The target is an ATP-binding cassette domain-containing protein from Clostridium, possibly a single domain of it.

Target sequence: MIEIRRLNKSYKNNVIFNECTISFESNKINFLMGANGQGKTTLFKCLLNLDNYSGEILFDDYKFKDIINNIFAIYDDSPLYLNLTGLQNISIFLERKVSKHEYEAFQNILSNRILERKVREYSYGQKKILSIIIAFLKAPKYLIIDEISNGLDFETMIWLKDNLKLLSKNTTIIATGHQFEFYNNIIDNLYIINDKKIVQVDKKFKDKGLSSVYEQFISKH

Starting nanobody, numbered sequentially along the chain: EVQLVESGGGQVETGGSLRLSCQASGSGFGLYNMAWFRQRPGKEREFVATIYAFPEVTTYGSSVKGRFTISRDNAKSTVYLQMNSLKPEDTAVYYCYALLNVRESWGQGTQVTVSS

Folding the sequences together gives this model.
Amino acid sequence: MIEIRRLNKSYKNNVIFNECTISFESNKINFLMGANGQGKTTLFKCLLNLDNYSGEILFDDYKFKDIINNIFAIYDDSPLYLNLTGLQNISIFLERKVSKHEYEAFQNILSNRILERKVREYSYGQKKILSIIIAFLKAPKYLIIDEISNGLDFETMIWLKDNLKLLSKNTTIIATGHQFEFYNNIIDNLYIINDKKIVQVDKKFKDKGLSSVYEQFISKH
Amino acid sequence: EVQLVESGGGQVETGGSLRLSCQASGSGFGLYNMAWFRQRPGKEREFVATIYAFPEVTTYGSSVKGRFTISRDNAKSTVYLQMNSLKPEDTAVYYCYALLNVRESWGQGTQVTVSS
């Protein structure tokens, strides 16, 4: 599991987290809900060791530095190397060359030889698909996702749902986004950022739907 | 909805090999993401291997990587798990799994027993 113990994070006078203690369940899709500016991105930066904090964050009793090769992240400013090709990105993250078989399979998803072009030339959707391909091949123990479903067509969204659900059987996933219909039928656990802390919502949330939970706990009249 | 029936389980000595088969019934087998899971005595069900429909990519749990191979024959609507270099800790009930459009289907399982 991913454990957060007494997390404190501030930017000057703006307290984001205050003595936050929570755990995310292993090999599940853990969805994090919160209003804009309430700390979703700040949490992801802390989890990825991209910003300073006090307290502890442990990945199955290990610190980030000990599991860096087992964690992968997908977000708008994705960790992709924009000046390198799609194939070069895959090779770097996997620490091996892509096989001929893998290349041919990926061409069916990313048409027109886009894998041979620099990632800076990719559309928003193409960058997301490339990041998902890397996550599948890398099969990380931990996957952090921000806003993955935005800007994708319907068929790509169905493909993504199935692949995330299956990947989660061997990967601990923390995801966020505002596309609640995308997540309604695939997440296992729901968490809310509220009052500088993170709390887990009762599993009855599945009966209500994510939009209703958002209205109840986050969005005010 | 797909029905899944596993076969090929049994008893084998340490270092031996077995090949599990999972026969699927229903249409559209080539569209299903397929996997094997196992439940060891007193443990929760755990991931073993996946074979995706598109792209046809395989992934493995760390405890079986390099020893087990998942494959599929879409013409026979069958998924296989080739298990080599078997260890006593591989003793479990092995379950076939199928996923399409967020719908999960499970087989009834087949017992694999690895003796010392």

All structures and binding outcomes described here are computed rather than measured.

The first step changes the binder's asparagine 33 to methionine in CDR1, where the asparagine rests against target Leu166. The predicted binding call is a loss. The variant cannot be placed reliably on the target, perhaps because this position suits a short polar side chain better than a long hydrophobic one.

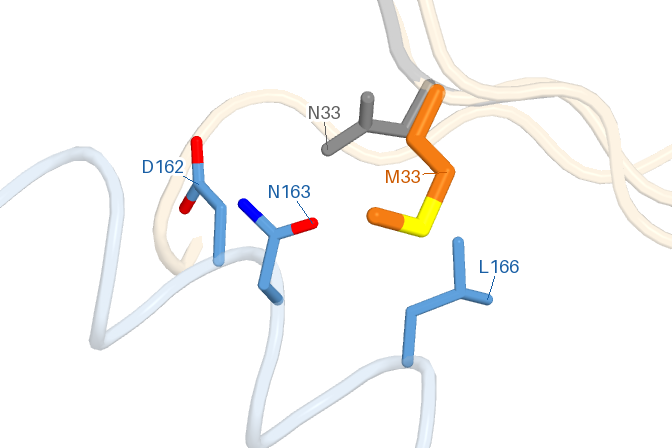
Asparagine 33 (gray) to methionine (orange), overlaid on the earlier pose, with target Asp162, Asn163 and Leu166 (blue). Dashes in these pictures mark polar contacts in a single prediction; the discussion ignores those that don't recur across predictions.

The next step changes tyrosine 52 to aspartate in CDR2. The tyrosine lies against target Asn163 and Leu166. Carrying this edit, the binder is predicted to be weaker than the current lead, still the starting design. No dependable pose emerges, plausibly because a small charged group cannot replace the ring's cover over the leucine.

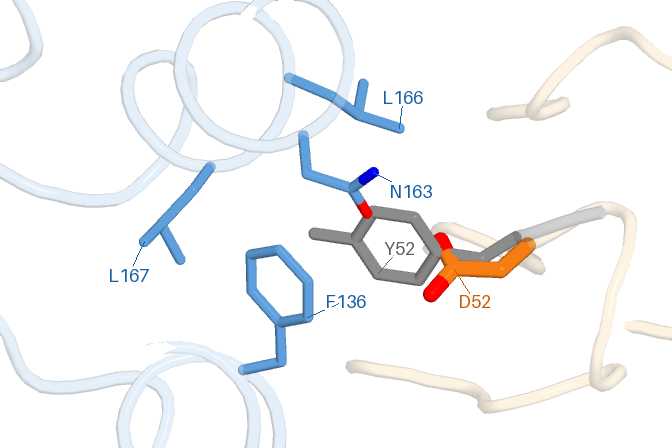
Tyrosine 52 to aspartate, overlaid on the earlier pose, with target Phe136, Asn163, Leu166 and Leu167.

Two edits follow together, threonine 50 to valine in CDR2 and glutamate 104 to valine in CDR3. The threonine touches target Leu166, while the glutamate contacts target Lys165 and forms a salt bridge with Lys169. Binding is expected to decrease relative to the current lead. The pose is uncertain, and although valine cannot keep the salt bridge, the two effects cannot be separated.

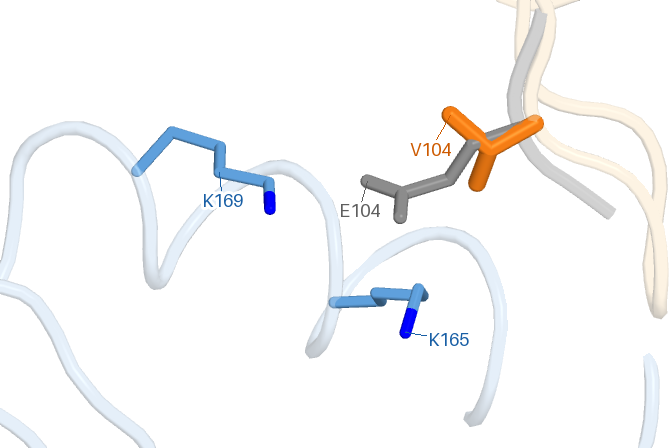
Glutamate 104 to valine, overlaid on the earlier pose, with target Lys165 and Lys169.

Another step pairs leucine 99 to aspartate with leucine 100 to arginine in CDR3. Leu99 sits against target Asp162, Lys165 and Leu166, whereas Leu100 only grazes Asp162. The pair is predicted to destabilize binding. No reliable placement results. An aspartate at 99 may be repelled by target Asp162, but this step alone cannot assign the loss.

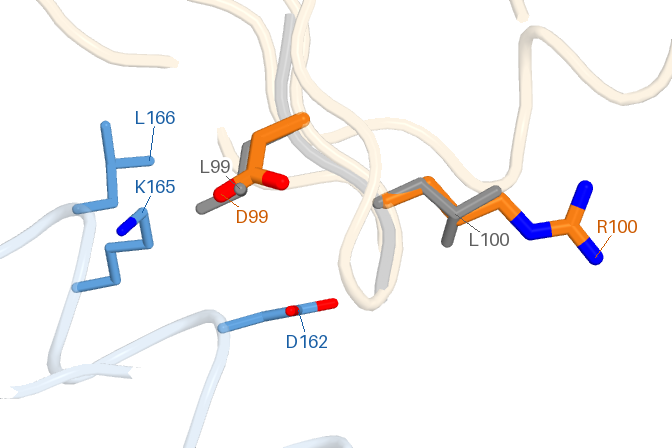
Leucine 99 to aspartate and leucine 100 to arginine, overlaid on the earlier pose, with target Asp162, Lys165 and Leu166.

Next comes asparagine 101 to leucine, at a CDR3 residue that makes a backbone hydrogen bond to target Asp162. The computed binding call is a loss. The complex is poorly defined. Leucine could in principle make the same backbone bond, so the asparagine may matter for loop shape or polarity.

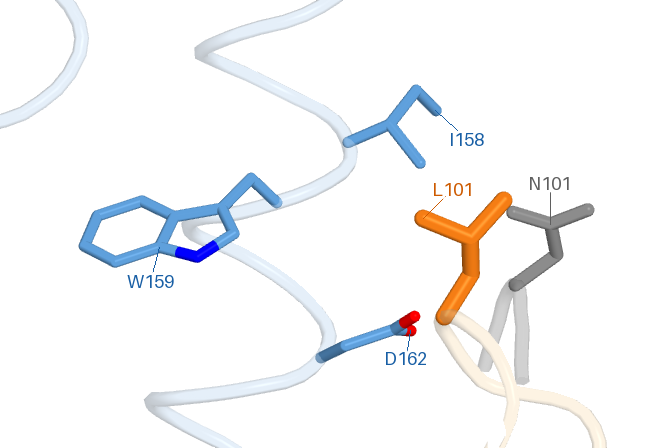
Asparagine 101 to leucine, overlaid on the earlier pose, with target Ile158, Trp159 and Asp162.

The following step changes tyrosine 97 to glutamate in CDR3, where the ring leans on target Leu166. With this edit, the binder is predicted to be weaker than the current lead. Its position on the target is unresolved. Hydrophobic contact with the leucine is probably worth more here than added negative charge.

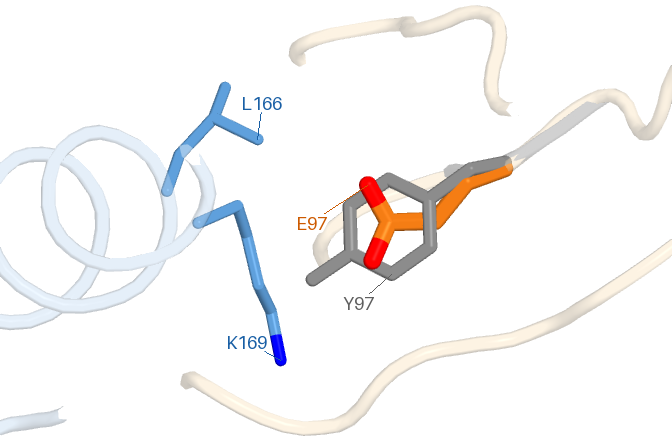
Tyrosine 97 to glutamate, overlaid on the earlier pose, with target Leu166 and Lys169.

Leucine 99 to isoleucine is then combined with leucine 100 to arginine. As before, Leu99 contacts target Asp162, Lys165 and Leu166, and Leu100 brushes Asp162. Binding is expected to increase greatly, and this variant becomes the current lead. Ile99 keeps target Asp162 and Lys165 but leaves Leu166, and Arg100 remains marginal, so contacts do not explain the gain. The earlier pair differs only at 99, which suggests a need for hydrophobic rather than acidic character there. How the two edits share the credit is unresolved.

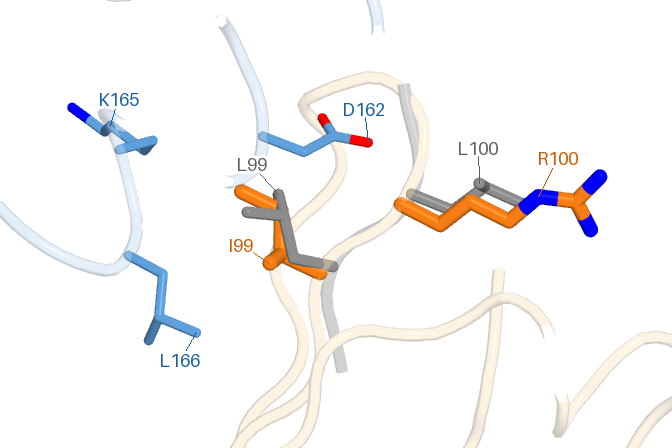
Leucine 99 to isoleucine and leucine 100 to arginine, with target Asp162, Lys165 and Leu166.

With Ile99 and Arg100 carried forward, the next edit is tyrosine 52 to histidine, replacing the CDR2 ring that meets target Asn163 and Leu166. It is predicted to destabilize binding strongly. No trustworthy pose is obtained. Both histidine and aspartate are smaller and more polar than tyrosine, suggesting that the site needs a large aromatic face.

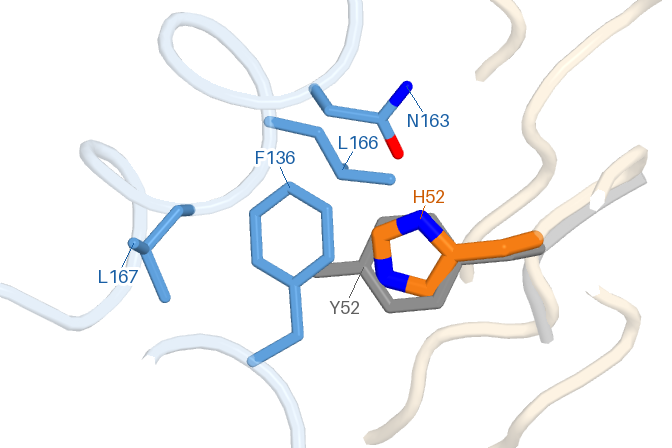
Tyrosine 52 to histidine, with target Phe136, Asn163, Leu166 and Leu167.

The next step changes glutamate 104 to tyrosine, at the CDR3 residue that touches target Lys165 and pairs with Lys169. The predicted binding call is a large loss. The variant has no well-defined placement. Like valine, tyrosine lacks the negative charge, which probably matters beside these two lysines.

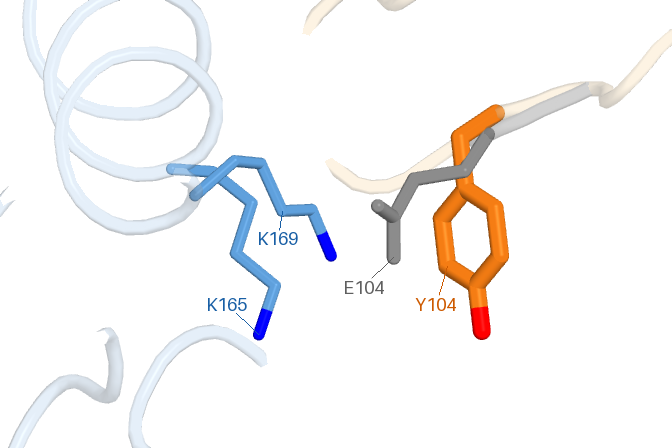
Glutamate 104 to tyrosine, overlaid on the earlier pose, with target Lys165 and Lys169.

Threonine 50 to arginine follows, at the CDR2 position touching target Leu166. Carrying this edit, the binder is predicted to be stronger than the current lead, which it replaces. Arg50 lies along target Leu166 and Leu167 and hydrogen bonds to the backbone of both, while binder Asn33 gains a hydrogen bond to target Asn163. The guanidinium group probably reaches carbonyls near the end of the target helix that a short side chain cannot.

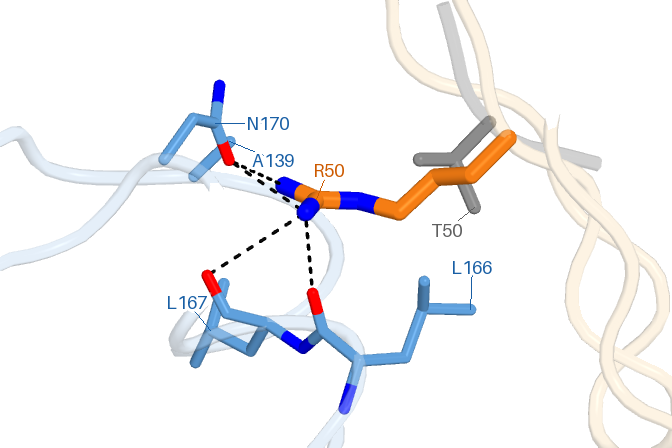
Threonine 50 to arginine, with target Ala139, Leu166, Leu167 and Asn170.

The next step changes arginine 50 to lysine, replacing the side chain that contacts and hydrogen bonds to target Leu166 and Leu167. Binding is expected to fall sharply relative to the current lead. The pose becomes unreliable. Positive charge alone appears insufficient, and arginine's reach and multiple hydrogen bond donors are the likely difference.

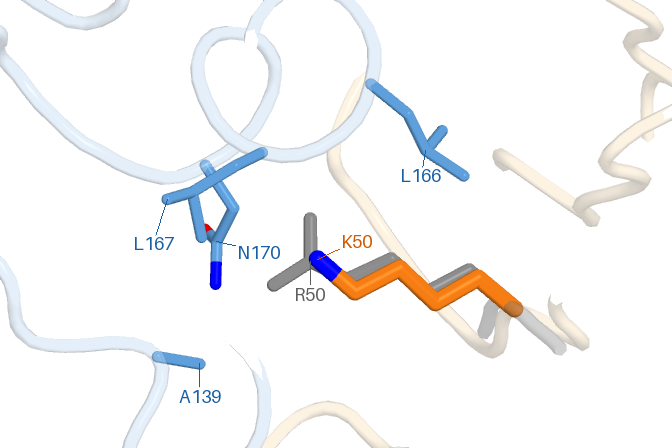
Arginine 50 to lysine, with target Ala139, Leu166, Leu167 and Asn170.

With Arg50 retained, the following edit is valine 57 to asparagine in CDR2, where the valine rests on target Leu137. The computed effect on binding is strongly destabilizing. Asn57 still touches that leucine, but binder Asn33 loses its hydrogen bond to target Asn163 and binder Thr59 loses contact with target Ala139. A polar amide probably sits poorly on the leucine and shifts neighboring contacts.

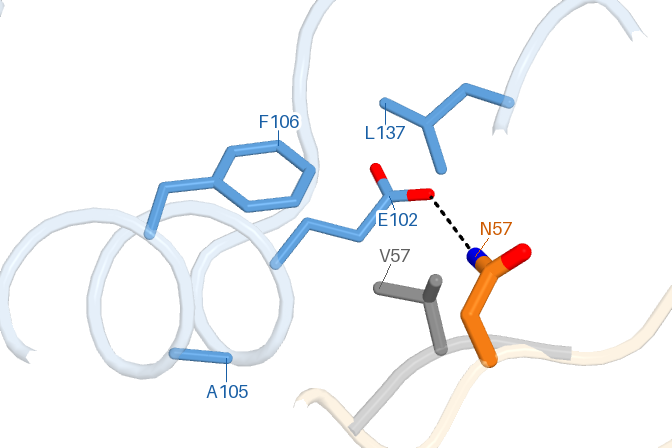
Valine 57 to asparagine, with target Glu102, Ala105, Phe106 and Leu137.

Arginine 100 to valine alters the CDR3 residue that only skims target Asp162. The predicted binding call is a large loss. Val100 is equally peripheral, so contacts offer no explanation. Arginine may help through longer-range attraction to the aspartate or through loop shape, though this step compares it only with valine, not the original leucine.

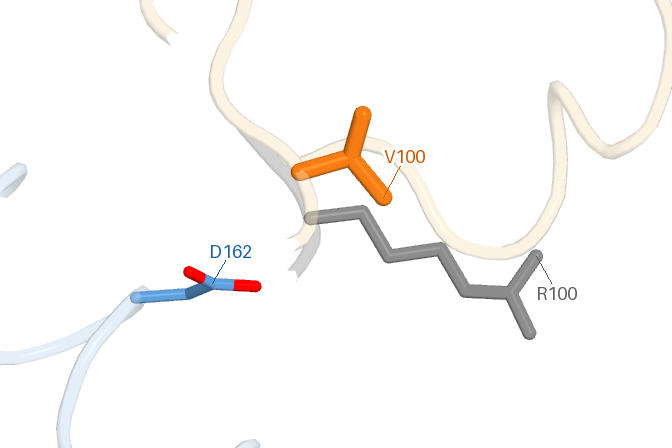
Arginine 100 to valine, with target Asp162.

Another step changes phenylalanine 54 to tryptophan in CDR2. The phenylalanine lies against target Ile109 and Trp159, with backbone hydrogen bonds to Trp159 and Asn163. With this edit, the binder is predicted to be weaker than the current lead. Trp54 keeps its contacts with target Ile109 and Trp159 and adds Asn108, but loses the bond to Asn163. The larger ring may displace the loop backbone.

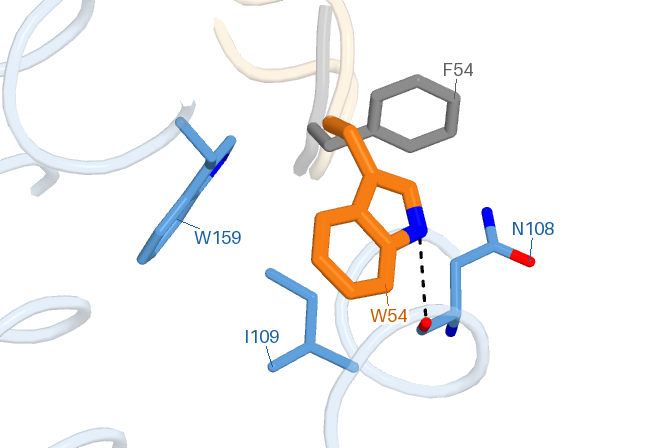
Phenylalanine 54 to tryptophan, with target Asn108, Ile109 and Trp159.

Valine 102 to leucine comes next, in CDR3. The valine contacts target Lys161, Asn185 and Ile186 and makes a backbone hydrogen bond to Asp162. Binding is expected to increase, and the variant becomes the current lead. Leu102 keeps the same partners and may fill the space between them better. Elsewhere, binder Asn33 gains a hydrogen bond to the backbone of target Asp162, while binder Phe54 loses its backbone bond to target Trp159.

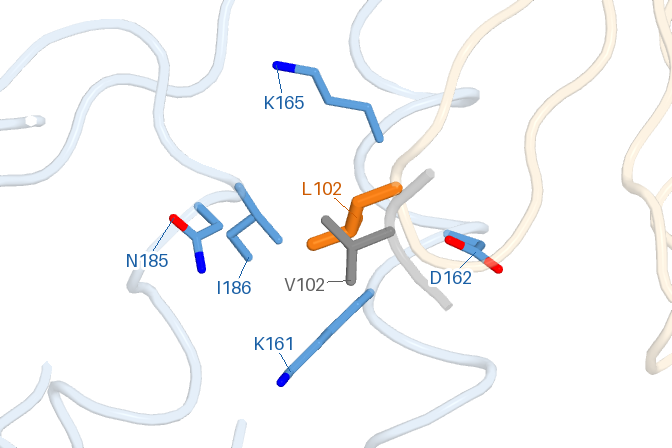
Valine 102 to leucine, with target Lys161, Asp162, Lys165, Asn185 and Ile186.

With Leu102 carried forward, the next edit is phenylalanine 54 to serine. The CDR2 ring now rests on target Trp159, with a backbone hydrogen bond to Asn163. The edit is predicted to destabilize binding. Ser54 makes backbone bonds to both target residues but loses the ring contact, and binder Asn33 loses its bond to target Asp162. Taken with tryptophan, this suggests that the site prefers a ring of moderate size.

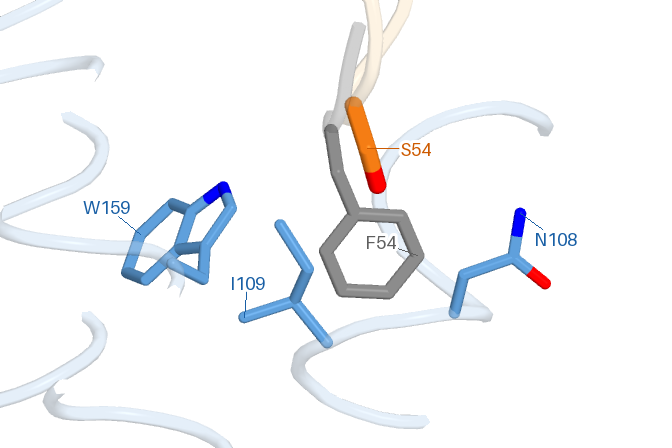
Phenylalanine 54 to serine, with target Asn108, Ile109 and Trp159.

The best design overall carries threonine 50 to arginine, leucine 99 to isoleucine, leucine 100 to arginine and valine 102 to leucine. It is predicted to bind far better than the starting nanobody, with a confidently modelled interface.

Final sequence: EVQLVESGGGQVETGGSLRLSCQASGSGFGLYNMAWFRQRPGKEREFVARIYAFPEVTTYGSSVKGRFTISRDNAKSTVYLQMNSLKPEDTAVYYCYAIRNLRESWGQGTQVTVSS

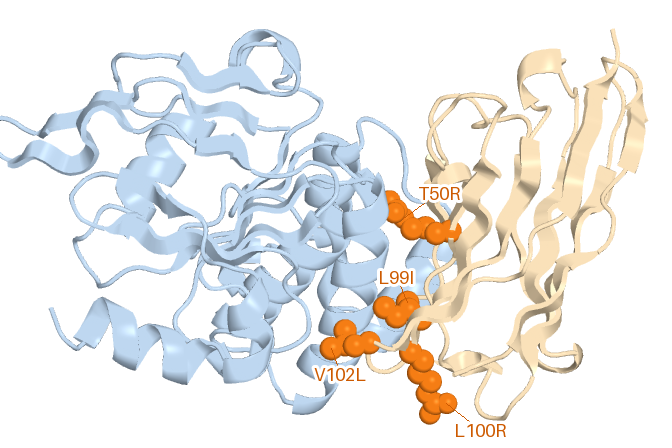
The whole final complex, with the target in pale blue, the binder in pale orange and side chains that differ from the start as orange spheres.

The predictions favor a binder that covers the target's helical stretch from Trp159 to Asn170, centered on Leu166. They favor the binder's Tyr52 and Tyr97 against that leucine, Arg50 bonding to its backbone, and Asn33 bonding to target Asp162 and Asn163. In CDR2, they favor a medium-sized ring at 54 against target Trp159 and a hydrophobic residue at 57 on target Leu137. In CDR3, they favor Ile99 with Arg100, Asn101 beside target Asp162, Leu102 against target Ile186, and Glu104 paired with target Lys169. Binder Phe37, Phe47 and Pro55 also contact the target but remain untested.

The predictions disfavor smaller, more polar replacements for the binder's two tyrosines, polar or acidic groups at 57 and 99, hydrophobic replacements at 33 and 101, and removal of the charge at 100 or 104. Even close substitutes, such as lysine at 50 or tryptophan at 54, are expected to weaken binding.